The target was a DUF6301 family protein from Streptomyces.

Target sequence: MTWHAFRNDSIRALFEKIRQEDWSWSKREVPALAERFGWVAWPESPAGQLFYKIGVDYRGVVAIFSFDGADVTHLFFTLGVNEGATTPESVESCEVLFTDVHDMVSIILGEPSDWPPSDDMEQEVQWVSGATTVTLTLRVDMVDVRWELTRQVEPQG

Starting minibinder sequence: NFIKVEDKEIQKPILKVFSEAIDILEAQAWKAAAEKDEKEIRRVYRETRKVLSRLVDFEIESEESEELIEMANVILVYLRFQEAILKSQR

This is the structural model for those sequences.
């Protein structure tokens, strides 16, 4: 089987840990936060990002922090990925993962926000919780599920 | 169509070919992202997927193979992230 994903219990635990963490979304807090989560710094990251290996259920899973100056604006992970040729079974597994995470987050955060369609190969769902937006994305053509947390930053001006 | 290779002496030149390919793909990914070239981002994504799939098909059980698979996955995650950022800027 070439489809790989976090287990649902692992995803729930990860989501709850991130929600319960009281941090300012400052770049300088990221190493200490990653250490508390047990994430291992990836050597050399592209400019403007920090990569952390968050191994557990599946190899090659990284978290990516993105910044605007000293502020963290995005935290990205892939929750499931197909490493091999695309098959109907891998697409179905990917769609099931998307549905399971959608249901899990909805139980915790309530009904998702309305979100206009962005592409016929992509499904996106968002929840807004305070200053944080949770985005869950299914890409059928890429056979992956991506999970994104973003901080709403008020415009300057 | 898995092609299991158990002979360690045969595995090494195979892994060397994949290592060289993944190094090229990494450089192409960083360049495509820096230039904000959406077509190149998608092209490199597709090529990385092909290389990853071929490597997995060999079913090589080694630390070197695991590291290469891990790096290919990081390239894919990075390119998905960059595509999302460019989409948000349109």
């Amino acid at each position: 089987m070439t489809w790989h994903a976090f287990r649902n219990d692992s995803i729930r635990a990860l989501f709850e840990k991130i929600r319960q963490e009281d941090w300012s979304w400052s770049k300088r807090e990221v190493p200490a936060l990653a250490e508390r989560f047990g994430w291992v710094a990836w050597p050399e990251s592209p400019a403007g990002q920090l990569f952390y290996k968050i191994g557990v259920d599946y190899r090659g899973v990284v978290a990516i922090f993105s910044f605007d100056g000293a502020d963290v604006t995005h935290l990205f992970f892939t929750l499931g990925v197909n490493e091999g040729a695309t098959t109907p079974e891998s697409v179905e597994s990917c769609e099931v993962l998307f549905t399971d995470v959608h249901d899990m987050v909805s139980i915790i955060l309530g009904e998702p926000s309305d979100w206009p369609p962005s592409d016929d190969m992509e499904q996106e769902v968002q929840w807004v919780s305070g200053a944080t937006t949770v985005t869950l994305t299914l890409r059928v053509d890429m056979v992956d599920v991506r999970w994104e947390l973003t901080r709403q930053v008020e415009p300057q001006g | 169509n898995f092609i299991k290779v158990e002979d360690k002496e045969i595995q090494k030149p195979i892994l060397k070919v994949f290592s060289e390919a993944i190094d090229i793909l990494e450089a192409q990914a960083w360049k495509a992202a820096a230039e904000k070239d959406e077509k190149e981002i998608r092209r490199v994504y597709r090529e990385t997927r092909k290389v990853l799939s071929r490597l997995v098909d060999f079913e090589i059980e080694s630390e070197e193979s695991e590291e290469l698979i891990e790096m290919a996955n990081v390239i894919l995650v990075y390119l998905r992230f960059q595509e999302a950022i460019l989409k948000s800027q349109r």

Every structure and binding outcome described here was predicted from a modeled interface, and none was measured.

## Mutant 1: positions 77 and 81

Changing the binder's valine 77 to serine and phenylalanine 81 to leucine improved predicted binding. On helix 3, Val77 had rested against target Val62 and Ile64, whereas Ser77 hydrogen-bonded to target Thr78. The smaller Leu81 kept the contacts with target Ile64, His74 and Phe76 but gave up those with polar Gln49 and Ser66. The pair may have better matched these partly polar, partly hydrophobic strands. This mutant became the running best.

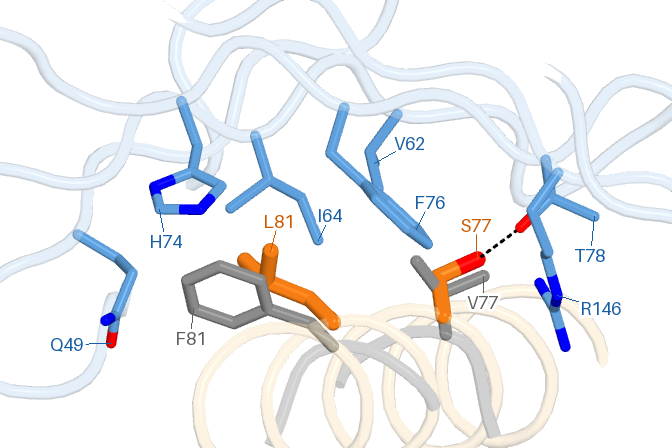
Valine 77 to serine and phenylalanine 81 to leucine, with old side chains gray, new ones orange, and target residues including Ile64, Phe76 and Thr78 blue. Each close-up shows one of several predicted models, with close polar atoms joined by dashes; some don't hold up in repeat predictions, and the text doesn't count them.

## Mutant 2: positions 49 and 77

With arginine 49 to methionine and serine 77 to valine, the design ranked far below the running best. Arg49, on helix 2, had hydrogen-bonded to the target backbone at Asn82 and Met142, and Ser77 to target Thr78. Neither hydrophobic replacement could donate such bonds, but the binder could not be placed reliably, so its new contacts were unknown.

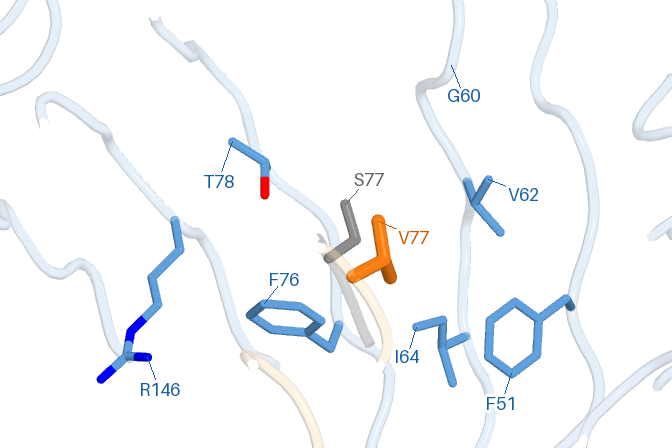
Serine 77 to valine, with target Val62, Ile64 and Thr78.

## Mutant 3: position 77

Serine 77 to valine alone reduced predicted binding. Valine touched target Val62, Ile64 and Phe76 but lacked the hydrogen bond to Thr78, suggesting that a well-placed hydroxyl was worth more here than hydrophobic contact. The drop was smaller than in mutant 2, implying that Met49 had carried its own cost.

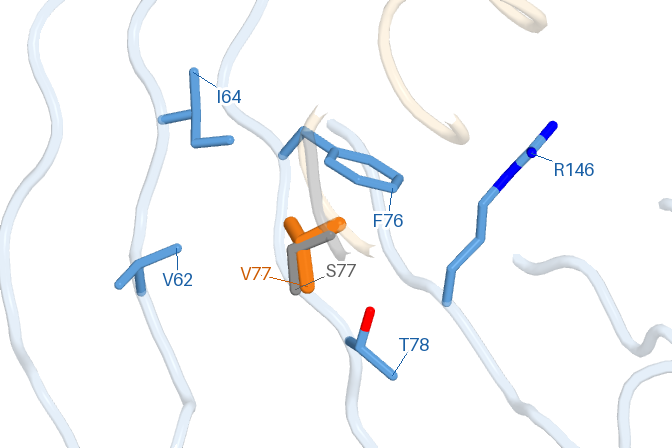
Serine 77 to valine among target Val62, Ile64, Phe76 and Thr78.

## Mutant 4: position 73

Asparagine 73 to threonine left predicted binding essentially unchanged. Both side chains lay against target Gly60 from helix 3, but only asparagine hydrogen-bonded to target Glu83. That bond apparently added little, as can happen when water is an equally good partner. The running best kept Asn73.

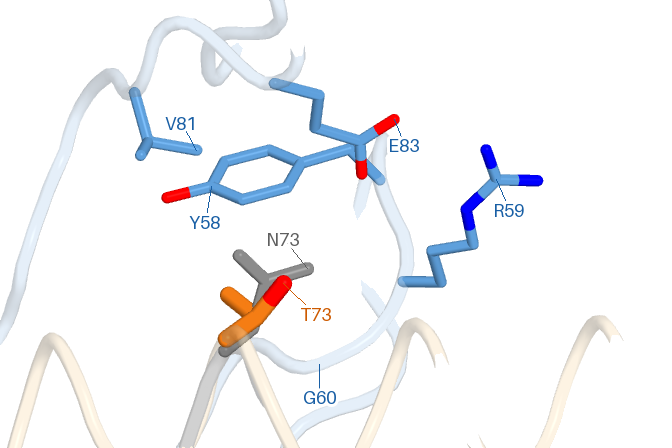
Asparagine 73 to threonine, with target Gly60 and Glu83.

## Mutant 5: positions 52 and 69

Leucine 52 to tyrosine together with isoleucine 69 to valine was computed to be strongly unfavorable. Tyr52, on helix 2, kept leucine's contact with target Glu83 and added a hydrogen bond, while Val69, on helix 3, still met target Arg59. However, binder Glu66 lost its packing and salt bridge with that arginine, and Ser77 lost its bond to target Thr78. The altered sizes may have shifted the binder, though neither edit could be singled out.

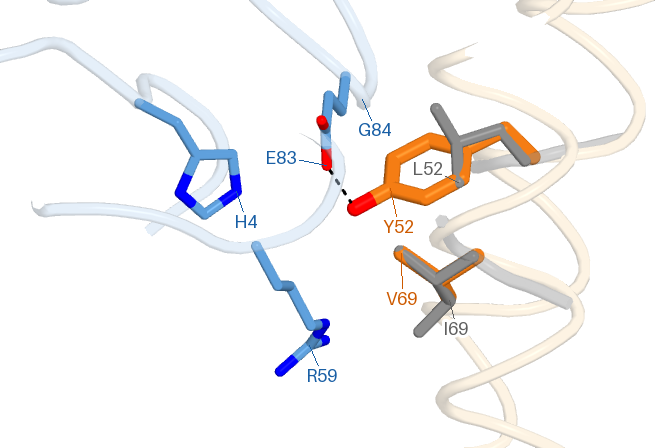
Leucine 52 to tyrosine and isoleucine 69 to valine, with target Arg59 and Glu83.

## Mutant 6: positions 52 and 74

Predicted binding was greatly reduced by leucine 52 to histidine combined with valine 74 to histidine. Leu52 had leaned on target Glu83, and Val74, on helix 3, on the hydrophobic patch of target Trp42, Phe51 and Val62. A polar ring plausibly suited that patch poorly, but the modeled complex was too uncertain to show what either histidine did.

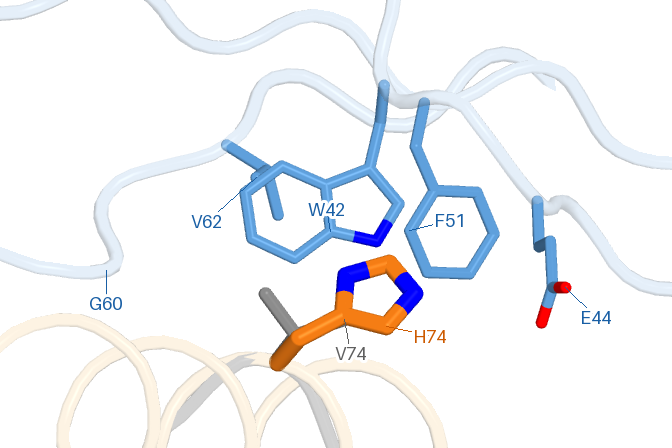
Valine 74 to histidine, overlaid on the earlier design's pose, with target Trp42, Phe51 and Val62.

## Mutant 7: position 74

The mutant carrying valine 74 to methionine ranked about level with the running best. Methionine reached the same target residues, Trp42, Phe51 and Val62, and binder Met71 gained a contact with that tryptophan. The patch seemed to accept a longer, flexible hydrophobic side chain without rewarding it, and Val74 stayed.

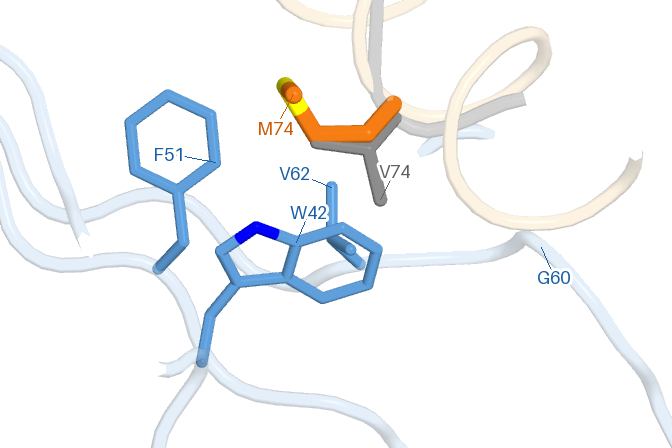
Valine 74 to methionine beside target Trp42, Phe51 and Val62.

## Mutant 8: positions 56 and 81

Valine 56 to glutamate plus leucine 81 to glutamine reduced predicted binding. On helix 2, Val56 had only grazed target Glu83, and Glu56 brought a like charge near it. Gln81 hydrogen-bonded to target Ser66 and the Ile64 backbone but lost leucine's contact with target His74. The bond from Ser77 to target Thr78 also disappeared. Charge repulsion, the cost of stripping water from an amide, or both could have outweighed the new bonds.

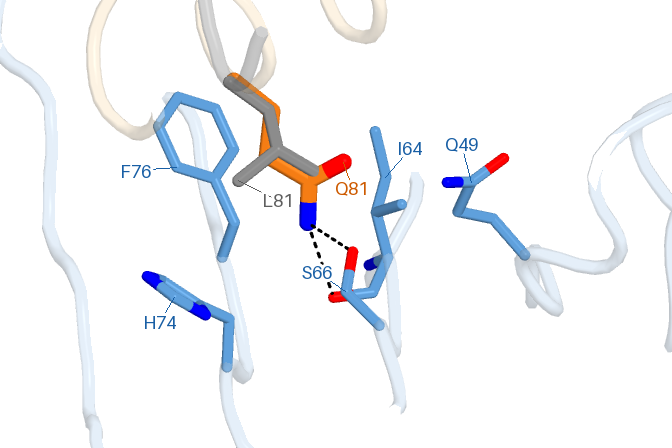
Leucine 81 to glutamine, with target Ile64, Ser66, His74 and Phe76.

## Mutant 9: position 87

Predicted binding barely moved with lysine 87 to glutamate. Near the end of helix 3, Lys87 had formed salt bridges with target Glu122 and Glu124. Glu87 sat close to those same acids but paired with target Arg146, which perhaps compensated. With partners of both signs available, either charge was tolerated, and Lys87 was retained.

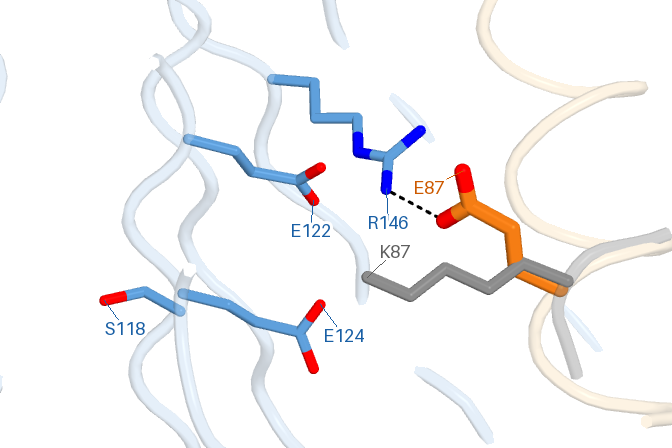
Lysine 87 to glutamate, with target Glu122, Glu124 and Arg146.

## Mutant 10: positions 26 and 70

Glutamate 26 to glutamine with glutamate 70 to alanine ranked higher, and both edits entered the running best. On helix 1, Gln26 removed a negative charge near target Glu44 and made only slight contact with it. On helix 3, Glu70 had touched target Trp42 and Gly60 and formed a salt bridge with Lys53. Ala70 instead met target Arg59, while binder Met71 reached target Trp42. Less repulsion and a closer fit were both plausible reasons, which this mutant could not separate.

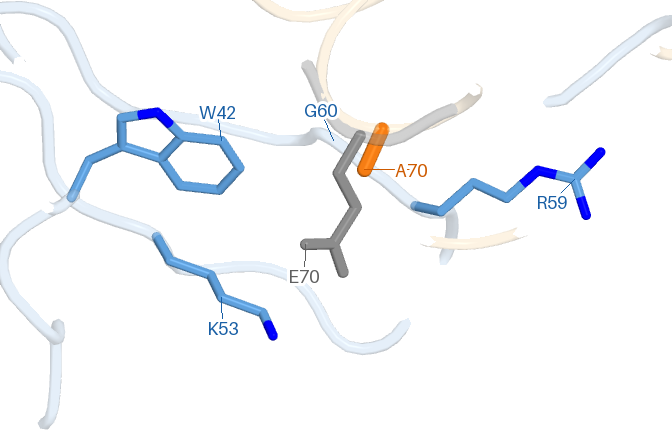
Glutamate 70 to alanine, with target Trp42, Lys53, Arg59 and Gly60.

## Mutant 11: position 45

Tyrosine 45 to phenylalanine was computed to be favorable and was carried forward into the running best. The ring, on helix 2, stayed against target Met142 but no longer hydrogen-bonded to target Asp144. Elsewhere, binder Met71 and Val74 both gained contact with target Pro43. Removing the hydroxyl may have let the binder settle better, at little cost because Asp144 still had a partner in binder Arg80.

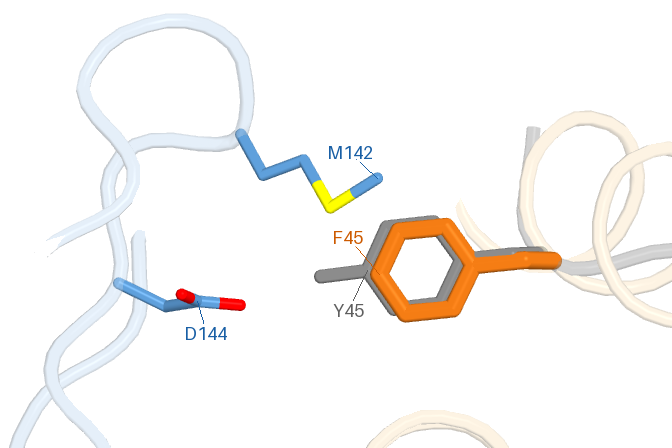
Tyrosine 45 to phenylalanine beside target Met142 and Asp144.

## Mutant 12: positions 77 and 81

Serine 77 to alanine and leucine 81 to phenylalanine together sharply reduced predicted binding. Ala77 could not hydrogen-bond to target Thr78 and only brushed Val62 and Ile64. Phe81 reached target Gln49 and Ser66 but left Ile64, and binder Arg80 lost its contact with target Phe76 and its backbone hydrogen bond to target Arg146. The missing hydroxyl and the bulkier ring could each have contributed.

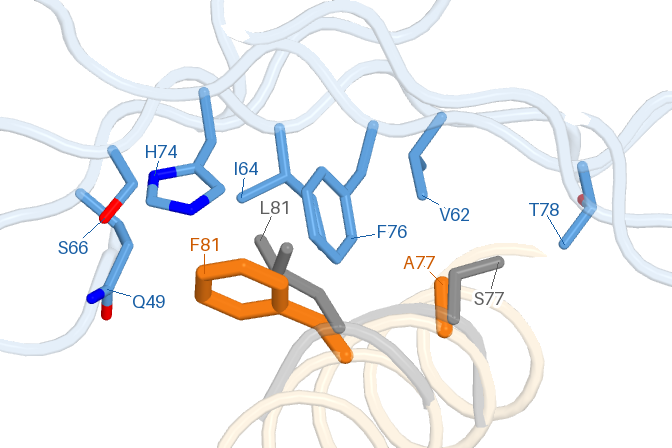
Serine 77 to alanine and leucine 81 to phenylalanine, with target Ile64, His74, Phe76 and Thr78.

## Mutant 13: position 70

Returning alanine 70 to glutamate gave a lower-ranking design. The residue still touched target Arg59, added Gly60 and regained the salt bridge with Lys53, yet binder Met71 and Val74 both lost target Pro43. This single edit showed that alanine was preferred in its own right, possibly because a small side chain let helix 3 approach that target loop.

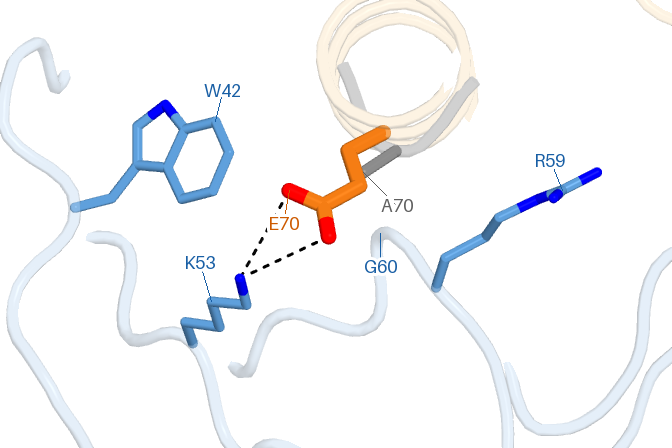
Alanine 70 to glutamate, with target Lys53, Arg59 and Gly60.

## Mutant 14: positions 70 and 77

Alanine 70 to glutamate paired with serine 77 to alanine ranked far lower than the running best. Glu70 again bridged to target Lys53, and the contacts with target Pro43 again vanished. Ala77 offered only glancing contacts in place of the bond to target Thr78, and binder Asn73 lost its bond to the target Arg59 backbone. The steeper fall than with Glu70 alone pointed once more to the serine hydroxyl.

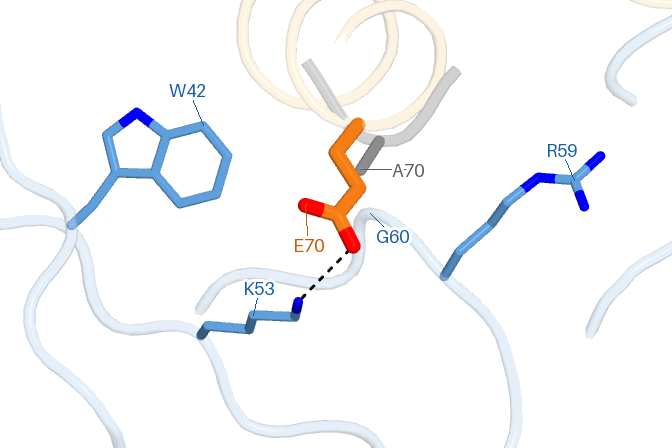
Alanine 70 to glutamate, with target Trp42, Lys53, Arg59 and Gly60.

## Mutant 15: positions 70 and 78

Combining alanine 70 to glutamate with tyrosine 78 to tryptophan greatly reduced predicted binding. On helix 3, Trp78 kept tyrosine's contacts with target Pro46, Gln49 and Phe51, adding Ile64 and a hydrogen bond to Gln49. Glu70 paired with target Lys53, and the Pro43 contacts were lost as before, but now binder Trp30 also lost target Phe51. Since Glu70 alone had cost less, the larger ring probably disturbed more than it added.

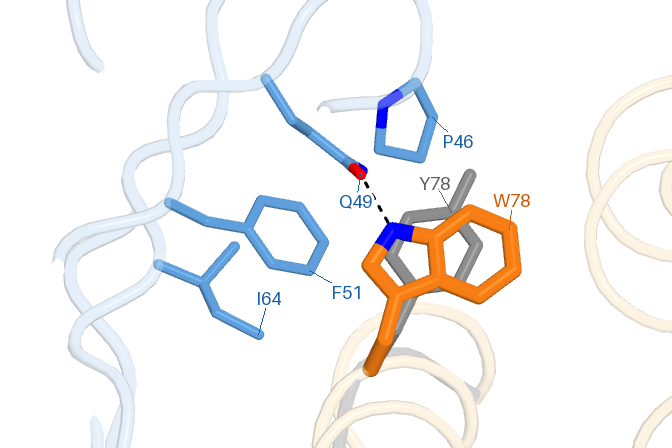
Tyrosine 78 to tryptophan among target Pro46, Gln49, Phe51 and Ile64.

## Mutant 16: positions 49 and 53

Arginine 49 to leucine with serine 53 to glutamine was computed to be unfavorable. On helix 2, Leu49 lost arginine's hydrogen bond to the target Met142 backbone and scarcely reached Asn82. Gln53 kept serine's contact with target Gly84, bonded to its backbone and also touched target Glu83, but the contacts with target Pro43 disappeared. Losing Arg49 was a plausible cause, consistent with mutant 2, although it was never replaced alone.

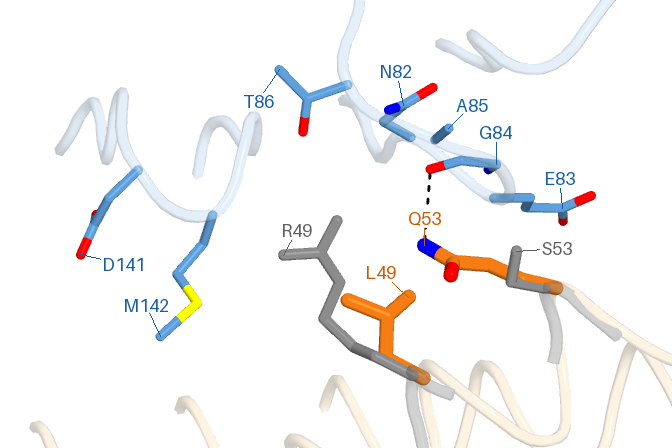
Arginine 49 to leucine and serine 53 to glutamine, with target Asn82, Glu83, Gly84 and Met142.

## Mutant 17: position 30

Tryptophan 30 to phenylalanine reduced predicted binding. From helix 1, Trp30 had spanned target Pro46 and Phe51, whereas Phe30 reached only Pro46. Binder Met71 and Val74 also lost target Pro43, so the broader ring may have helped seat the binder along this loop.

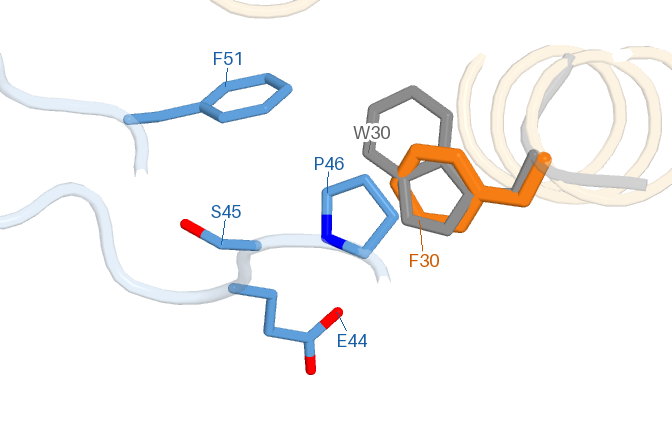
Tryptophan 30 to phenylalanine, with target Pro46 and Phe51.

## What the predictions favored

Mutant 11 was the best overall and ranked far above the start. It carried Gln26, Phe45, Ala70, Ser77 and Leu81.

Final sequence: NFIKVEDKEIQKPILKVFSEAIDILQAQAWKAAAEKDEKEIRRVFRETRKVLSRLVDFEIESEESEELIAMANVILSYLRLQEAILKSQR

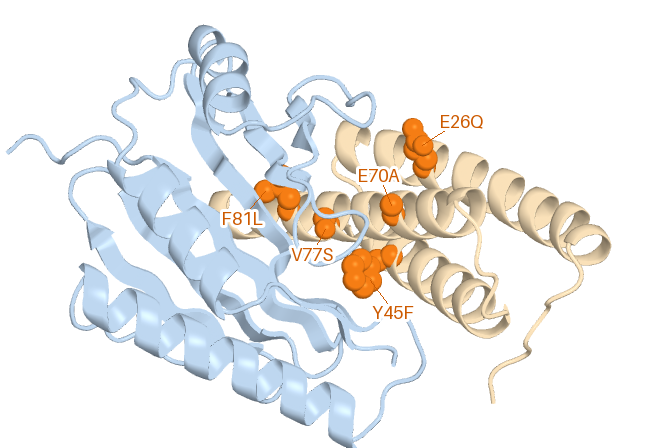
The final complex, with the target pale blue, the binder pale orange and side chains differing from the start as orange spheres.

Binder helix 3 carried most of the modeled interface. The predictions favored a small residue at 70, a hydrophobic valine or methionine at 74, and a serine at 77 to bond with target Thr78, accompanied by leucine at 81. Binder Glu66 and Arg80, never varied, formed salt bridges with target Arg59 and Asp144, respectively. Positions 73 and 87 each tolerated the one substitution tried.

On the other helices, the predictions favored tryptophan over phenylalanine at 30, phenylalanine over tyrosine at 45, and probably arginine at 49 to reach the target backbone.

They disfavored glutamate at 70 and valine or alanine at 77. Less certainly, because the edits came in pairs, they argued against tryptophan at 78, rings at 52, histidine at 74, glutamine or phenylalanine at 81, and acids at 26 or 56 facing target glutamates. An added hydrogen bond or salt bridge repeatedly failed to improve predicted binding when contacts elsewhere were lost.